# Nanobody design against a possible restriction system protein from Pararhodospirillum photometricum

Target sequence: MPVDEAETRKRLMKMDPYAFEAHVVSFFEAEGVRAWVTKKSNDMGVDGFVDGPDGLIVIQCKRYALDNLVGAPEVQQFKGVIEENEALKGYIVTTSYFSTPAQASAAKSDRVVLVDGDELIRWHREERVTR

Starting nanobody, numbered sequentially rather than by an antibody scheme: DVQLQASGGGSVQAGGSLRLSCVASQNIDDFQWMGWYRQVPGSQRERVALIPDDGTSSAGSVEGRFTISRDNAKNSIYLQMNNLKPEDSAVYYCRAKLSTLYWGQGTQVTVSS

Backbone model:
């Protein structure tokens, strides 16, 4: 039931960058699971961390307009970020979509999770988002 | 080039407490995160607690018995370990993330019944 899907998308695009990152990261918080936005995000390719029960999760946010797709080079770079942090998984979360090459690149890794704008909107109706 | 110096280990009877300290060679406000890990011989290192770059302490870990905290003025993080049990015996390591991951040298914790 995507009531107000366009309005939710509009609200996400109006957030200042830190507020957007904090909003996305907050979906990962749960009892016994801490998530936070890092102050060092612009230099390291990570916007947030999740201290999950099975391991560290890294989060990168891409607040892009709908016609600006996340491409394969961005996914490839993120795989390196996951390795540098020895993370269990990494999430790329965008308000837009992933190109077909980006999806193919992510599918080659067990550790990369892609969350497009449609799924991000659905998170506002769901209680748990991790997989 | 980053050095992490852990200390505060030792022998304690079950039910006792210890406080581990880790002093960094540079301003800990620069790290994305820091934390404590522990290792029993024959096992992989286990994550005990992490502290974010904007946190001063975090909720307890290991059944709520351990609390991580930081003090930027002393360039240090701490692990307060309460109600220690023999199964907590391990070498405890400090870890930090800057551009890459760094390990400190370990400090031995031994809990006797």
């Amino acid at each position: 039931m995507p009531v107000d899907e366009a309005e939710t998308r509009k609200r996400l695009m109006k957030m200042d960058p830190y507020a957007f990152e904090a909003h996305v990261v907050s979906f990962f918080e749960a009892e016994g699971v801490r998530a936070w936005v890092t102050k060092k995000s612009n230099d390291m390719g990570v916007d947030g961390f999740v201290d999950g029960p099975d391991g560290l999760i890294v989060i990168q946010c891409k607040r892009y307009a709908l016609d600006n797709l996340v491409g394969a080079p961005e996914v490839q770079q993120f795989k390196g970020v996951i390795e540098e942090n020895e993370a269990l998984k990494g999430y790329i979360v965008t308000t837009s979509y992933f190109s077909t090459p980006a999806q193919a690149s992510a599918a080659k890794s067990d550790r990369v999770v892609l969350v497009d704008g449609d799924e991000l909107i659905r998170w506002h109706r769901e209680e748990r988002v991790t997989r | 080039d980053v050095q992490l110096q852990a200390s505060g280990g030792g022998s304690v009877q079950a039910g006792g407490s210890l406080r581990l300290s880790c002093v960094a060679s540079q301003n800990i406000d620069d790290f994305q995160w820091m934390g404590w890990y522990r290792q029993v011989p024959g096992s992989q290192r286990e994550r005990v607690a992490l502290i974010p770059d904007d946190g001063t302490s975090s909720a307890g870990s290991v059944e709520g018995r351990f609390t991580i905290s930081r003090d930027n003025a002393k360039n240090s993080i701490y692990l307060q370990m309460n109600n220690l049990k023999p199964e907590d015996s391990a070498v405890y390591y400090c870890r930090a993330k800057l551009s890459t991951l760094y390990w400190g040298q370990g400090t031995q914790v031994t809990v006797s019944s």

All structures and binding outcomes here are computed predictions, not measurements.

## 1. P52R/L98N

With P52R/L98N, binding is expected to decrease relative to the parent (the best design so far, here the starting nanobody). The binder's Pro52 in CDR2 rests against target Arg34 and Trp36, while its Leu98 in CDR3 only grazes target Met44. The candidate cannot be placed reliably on the target. An arginine beside target Arg34 could be repelled, but the effects of the two replacements cannot be separated.

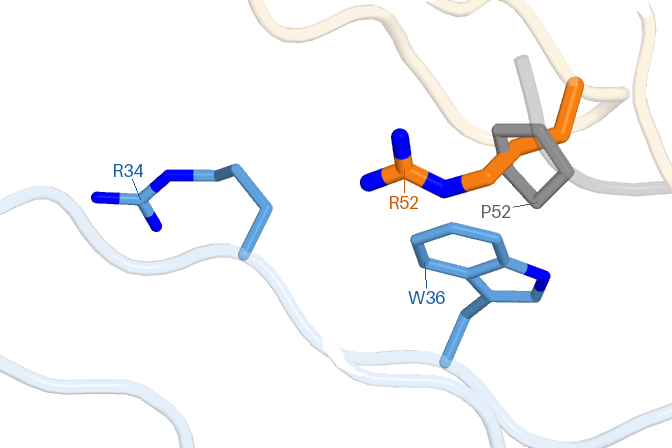
P52R near target Arg34 and Trp36, with the old side chain in gray, the new one in orange and target residues in blue. In every panel, a dashed line is a polar contact in that particular model; the description keeps to bonds found in a majority of the models.

## 2. K97Y

K97Y is predicted to leave the nanobody a much weaker binder. The parent's Lys97 in CDR3 lies against target Asn85, and no dependable complex emerges with tyrosine. Replacing a flexible, positive chain with a rigid, neutral ring may suit this spot poorly in both shape and charge.

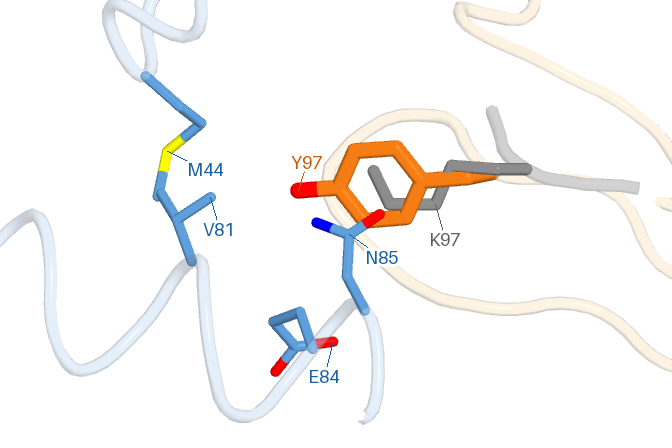
K97Y with target Met44, Val81, Glu84 and Asn85.

## 3. Q32I

Candidate Q32I is predicted to bind more loosely than the parent. The binder's Gln32 in CDR1 sits against target Met44 and Phe49. Those hydrophobic neighbors might seem to invite isoleucine, yet the candidate's placement is uncertain. The position may need a polar tip, or may not accommodate branching close to the backbone.

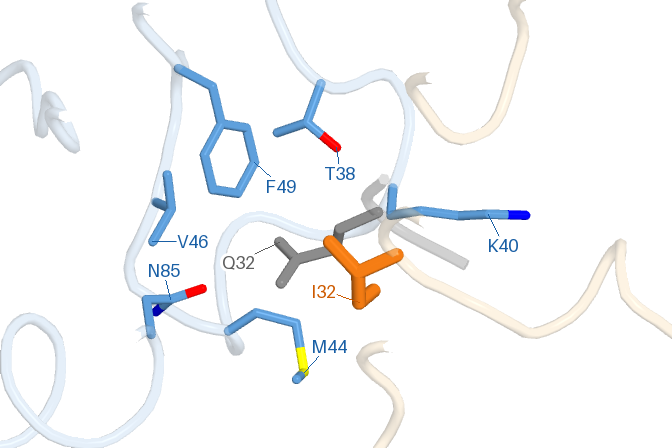
Q32I among target Thr38, Lys40, Met44, Val46, Phe49 and Asn85.

## 4. L101T

With L101T present, the binder's modelled hold on the target loosens sharply. The parent's Leu101 in CDR3 leans on target Asn85 and Glu86, whereas the candidate has no trustworthy binding arrangement. Threonine is shorter and more polar, and probably cannot cover the same surface.

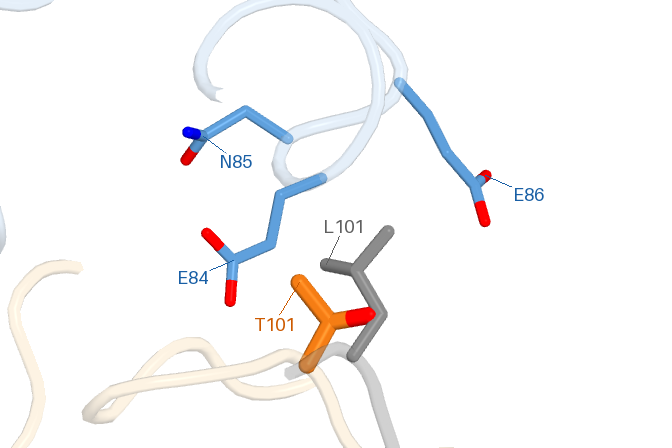
L101T beside target Glu84, Asn85 and Glu86.

## 5. D29E

With D29E, binding is expected to stay about level with the parent, which is kept. The binder's Asp29 in CDR1 forms a salt bridge with target Lys39 and a backbone hydrogen bond to target Lys40. Glutamate retains only the backbone bond, while binder Leu50 gains one to target Arg34. The salt bridge therefore seems dispensable, or its loss is offset.

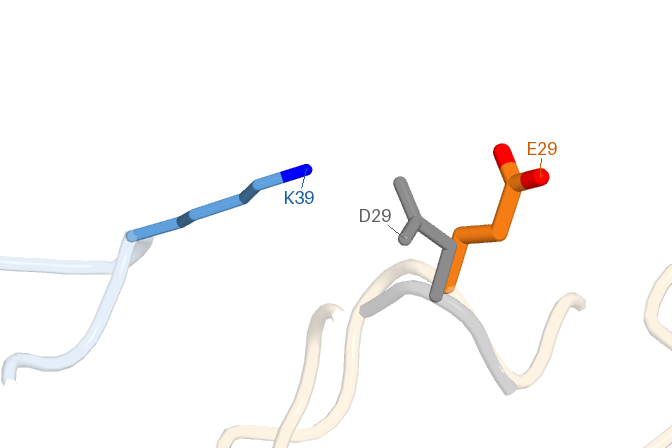
D29E next to target Lys39.

## 6. K97R

K97R makes the nanobody a stronger predicted binder and is carried forward. Where the binder's Lys97 simply rests on target Asn85, arginine hydrogen-bonds to that residue and to the backbone of target Asn42 and Asp43, and lies against target Phe49. Its flat guanidinium group offers more hydrogen-bond donors than lysine's amine, which plausibly lets it tie these parts of the target together.

Elsewhere, binder Asp29 gains a backbone bond to target Lys39, and binder Gln32 gains one to target Trp36 along with packing against target Thr38. Binder Asp53 loses its hydrogen bonds to target Thr38 and Lys39.

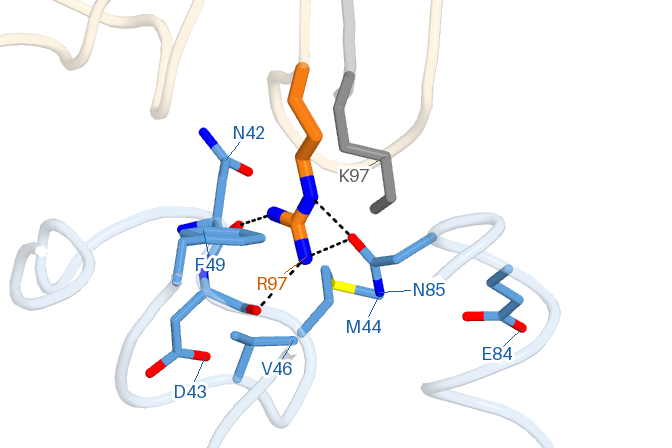
K97R among target Asn42, Asp43, Met44, Val46, Phe49, Glu84 and Asn85.

## 7. L101M

Candidate L101M is predicted to bind more loosely than the parent, which now carries K97R. Like leucine, the binder's Met101 lies against target Asn85 and Glu86, so the contacts do not explain the drop. A flexible, unbranched chain may fit this surface less snugly.

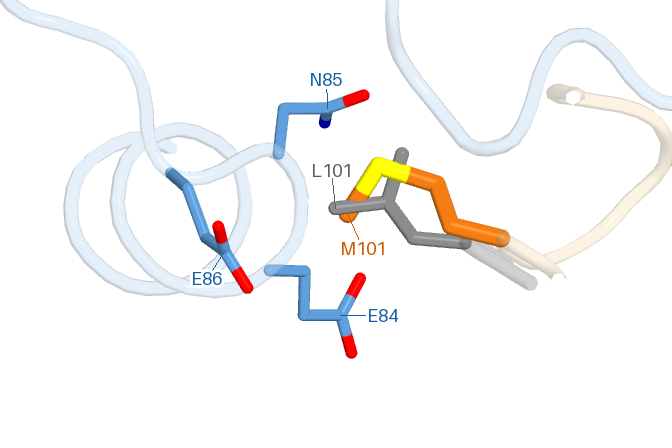
L101M with target Glu84, Asn85 and Glu86.

## 8. W33F

With W33F present, the binder's hold is predicted to loosen. The binder's Trp33 in CDR1 covers a hydrophobic patch formed by Trp36, Phe49 and Leu56 on the target's strands. Phenylalanine reaches the same residues. Its smaller ring may cover them less fully in this parent, but the contacts reveal no clear cause.

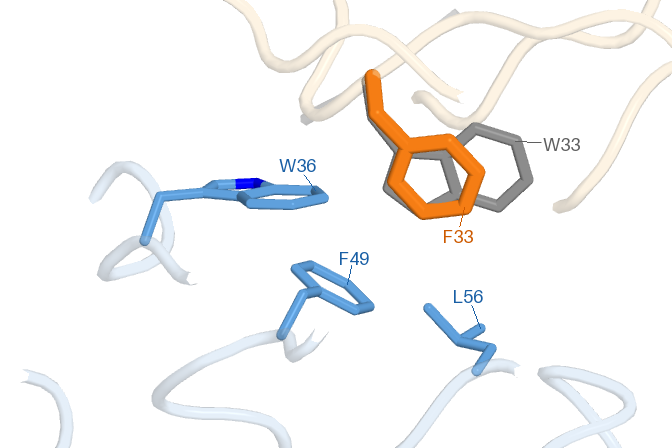
W33F against target Trp36, Phe49 and Leu56.

## 9. R95N

With R95N, binding is expected to increase, and this candidate becomes the parent. The binder's Arg95 in CDR3 forms a salt bridge with target Glu86, whereas asparagine makes no lasting contact. Instead, Arg45 in the binder's framework takes over the bridge.

Binder Arg47 also gains a hydrogen bond to the backbone of target Pro53, and binder Leu50 settles against target Leu56. Binder Gln32 loses a bond to the backbone of target Ser41, and binder Ser99 loses its packing with target Asn42 and Met44. The benefit appears indirect: removing a long side chain may let the framework sit more favorably while Glu86 keeps a partner.

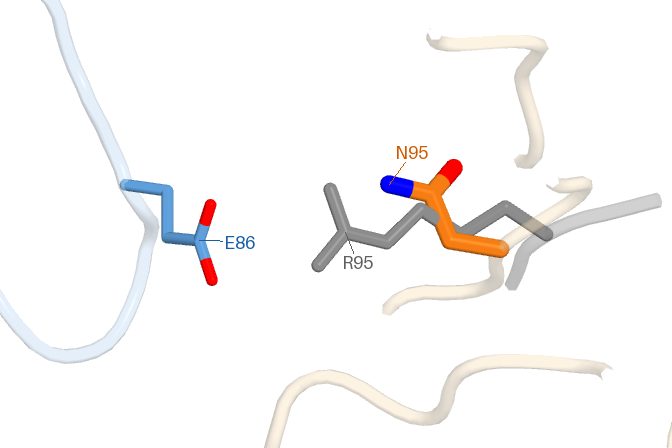
R95N near target Glu86.

## 10. D29S/Q32D

D29S/Q32D leaves the nanobody about as good a predicted binder as the parent, and is not adopted. The binder's Ser29 keeps the backbone bond to target Lys39, which needs no particular side chain. Its Asp32 preserves glutamine's bonds to the backbone of target Trp36 and Lys39 and its packing with target Thr38 and Phe49. It trades packing against target Lys39 for packing and a hydrogen bond with target Asn42.

Binder Asp30 also gains a backbone bond to target Asn42, while binder Leu50 leaves target Leu56. These gains and losses may roughly cancel.

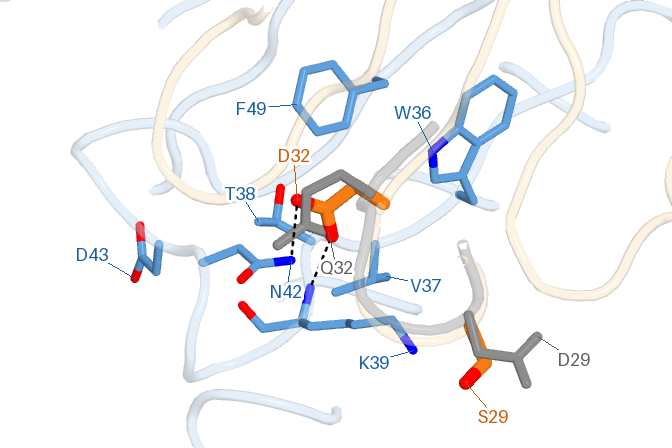
D29S/Q32D near target Trp36, Thr38, Lys39, Asn42 and Phe49.

## 11. D29S/T56S

Candidate D29S/T56S is predicted to bind far more loosely than the parent. In the parent, Asp29 makes a backbone bond to target Lys39, and Thr56 in CDR2 has no stable partner on the target. The candidate yields no reliable complex to inspect. Since D29S was tolerated alongside Q32D, suspicion falls on T56S, though this pair cannot settle the matter.

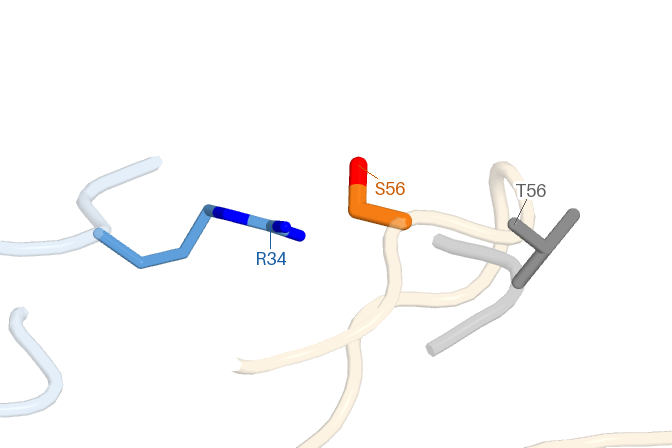
T56S near target Arg34, with the candidate laid onto the parent's pose.

## 12. L101M

With L101M placed in the K97R/R95N parent, the modelled hold loosens greatly. The binder's Met101 keeps leucine's contact with target Asn85 but loses target Glu86, and binder Leu50 leaves target Leu56. Binder Gln32 gains a hydrogen bond to target Asp43 and binder Arg97 gains a salt bridge to it, apparently without compensating. Leucine's branched shape again seems the better fit.

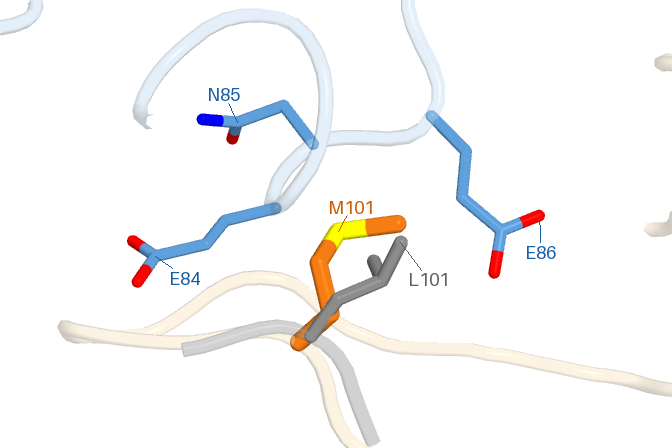
L101M alongside target Glu84, Asn85 and Glu86.

## 13. T56S

With T56S alone, binding is expected to fall far below the parent's. The binder's Thr56 has no persistent target contact, and serine merely brushes target Arg34, while binder Leu50 loses its packing with target Leu56. These small changes hardly explain so large a drop. Threonine's methyl group may help hold CDR2 in shape.

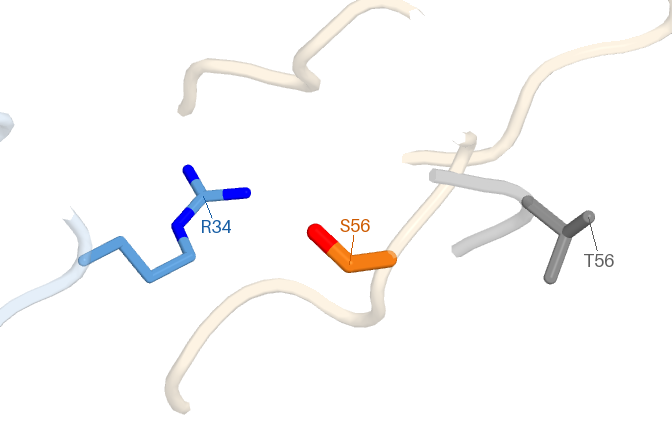
T56S near target Arg34, with the parent laid onto the candidate's pose.

## 14. T56S/L101M

T56S/L101M leaves the nanobody a much weaker predicted binder. The parent's Thr56 stays clear of the target and its Leu101 rests on target Asn85 and Glu86, but the candidate's position cannot be established. Each replacement is strongly unfavorable alone in this parent, and neither rescues the other.

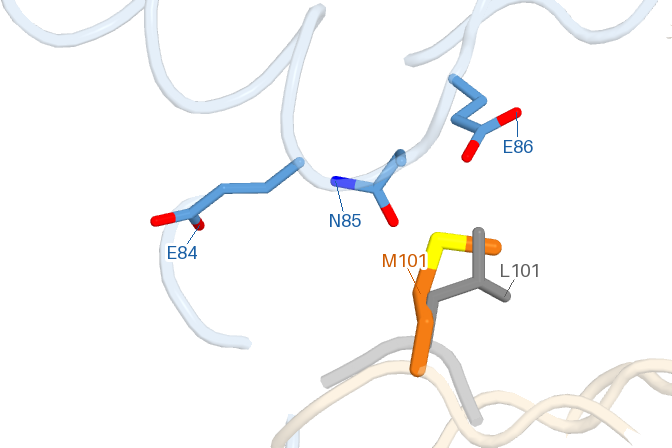
L101M near target Glu84, Asn85 and Glu86, with the candidate laid onto the parent's pose.

## 15. Q32D/S99R

Candidate Q32D/S99R is predicted to bind more tightly than the parent, and both replacements are carried forward. The binder's Asp32 again keeps glutamine's bonds to the backbone of target Trp36 and Lys39, gives up packing against Lys39, and adds packing and a hydrogen bond with target Asn42. In CDR3, binder Ser99 only skims target Asn42 and Met44, whereas the longer arginine lies against both. Binder Leu50 gains a backbone bond to target Arg34 as binder Pro52 loses contact with it.

Engaging Asn42 from both CDR1 and CDR3 may explain the gain. Q32D gave no net improvement with D29S, which hints at a role for S99R, but neither replacement is tested alone.

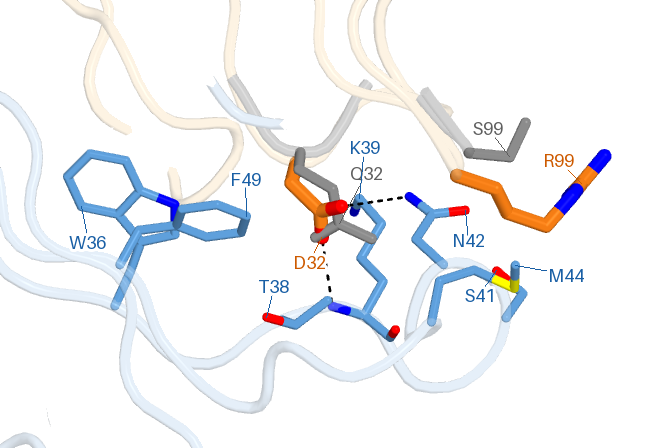
Q32D/S99R with target Trp36, Thr38, Lys39, Ser41, Asn42, Met44 and Phe49.

## 16. D54G

With D54G present, the predicted hold stays about the same, and the parent is retained. Neither aspartate nor glycine at this CDR2 position of the binder engages the target consistently, which probably explains the tolerance. Binder Arg99 gains a hydrogen bond to the backbone of target Ser41 without evident benefit.

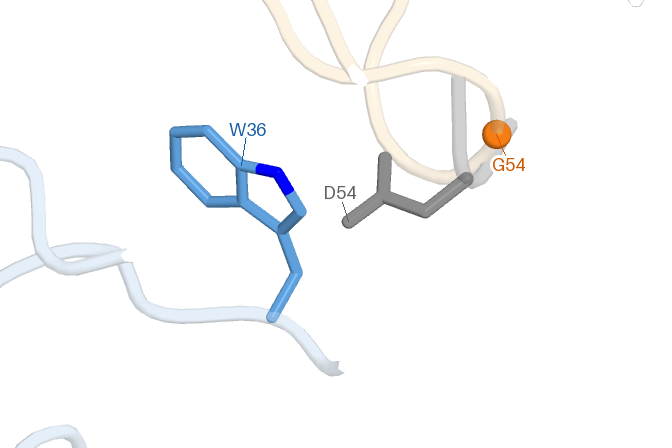
D54G near target Trp36.

## 17. T56G/L98I

With T56G/L98I, binding is expected to decrease relative to the parent. The binder's Thr56 lightly touches target Arg34 and its Leu98 lightly touches target Asn42, and neither replacement maintains that contact. So little interface is lost that altered loop shape is a plausible cause. The result is consistent with a preference for threonine at position 56, but cannot be assigned to either change.

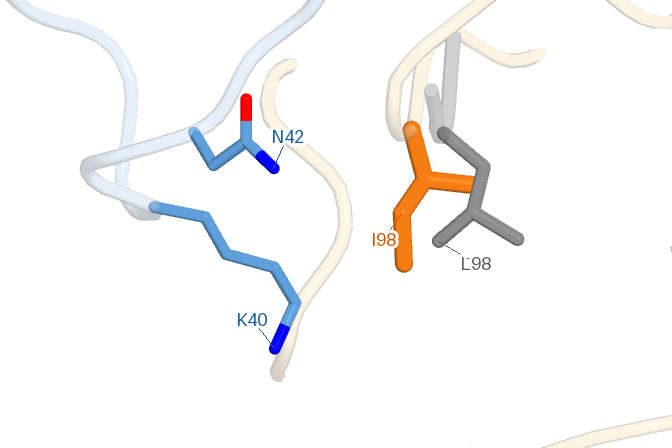
L98I near target Lys40 and Asn42.

## 18. W33F

In the current parent, W33F leaves the nanobody an about equally good predicted binder, and is not adopted. The binder's Phe33 covers target Trp36, Phe49 and Leu56 as tryptophan does, while binder Arg97 loses its bond to the backbone of target Asp43. The same replacement was unfavorable in candidate 8, so its cost seems to depend on the surrounding interface.

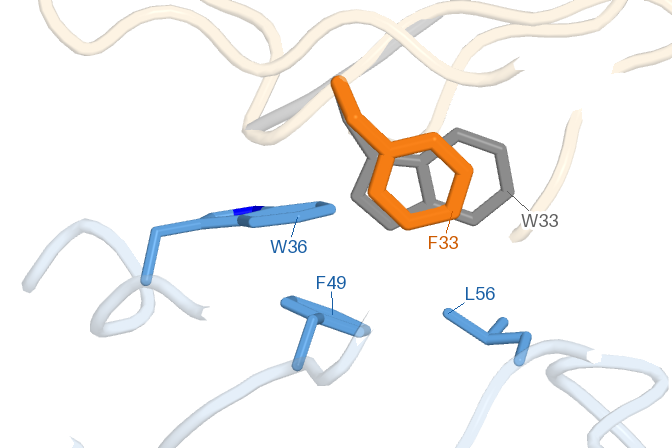
W33F with target Trp36, Phe49 and Leu56.

## The best design

Candidate 15 is the best overall, carrying Q32D/R95N/K97R/S99R relative to the start. It is predicted to bind far better than the starting nanobody, and its interface is modelled with confidence.

Final sequence: DVQLQASGGGSVQAGGSLRLSCVASQNIDDFDWMGWYRQVPGSQRERVALIPDDGTSSAGSVEGRFTISRDNAKNSIYLQMNNLKPEDSAVYYCNARLRTLYWGQGTQVTVSS

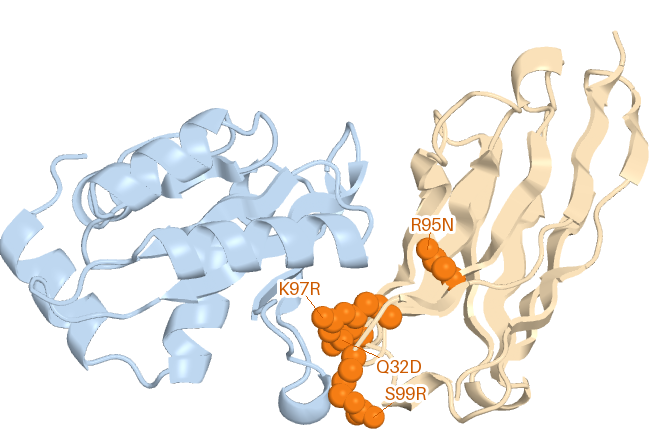
The whole final complex, with the target in pale blue, the binder in pale orange and side chains that differ from the start as orange spheres.

## What this target wants from a binder

The predictions favor an aromatic residue at binder position 33, over target Trp36, Phe49 and Leu56, with tryptophan more dependable than phenylalanine. Around target Asn42, they favor long or polar side chains: binder Arg97 links that region to target Asn85, while binder Asp32 and Arg99, favorable as a pair, both contact Asn42.

The target's acidic residues are met by the binder's framework, with Arg47 pairing with target Asp51 and Arg45 with target Glu86. Asparagine is preferred to arginine at binder position 95, even though it makes no steady contact. Binder Leu101 is favored against target Asn85 and Glu86, and binder Thr56 is worth keeping despite its minimal contact. Binder positions 29 and 54 appear more tolerant.

The predictions argue against tyrosine at binder position 97, isoleucine at 32, threonine or methionine at 101, and serine at 56, as well as the combinations P52R/L98N and T56G/L98I.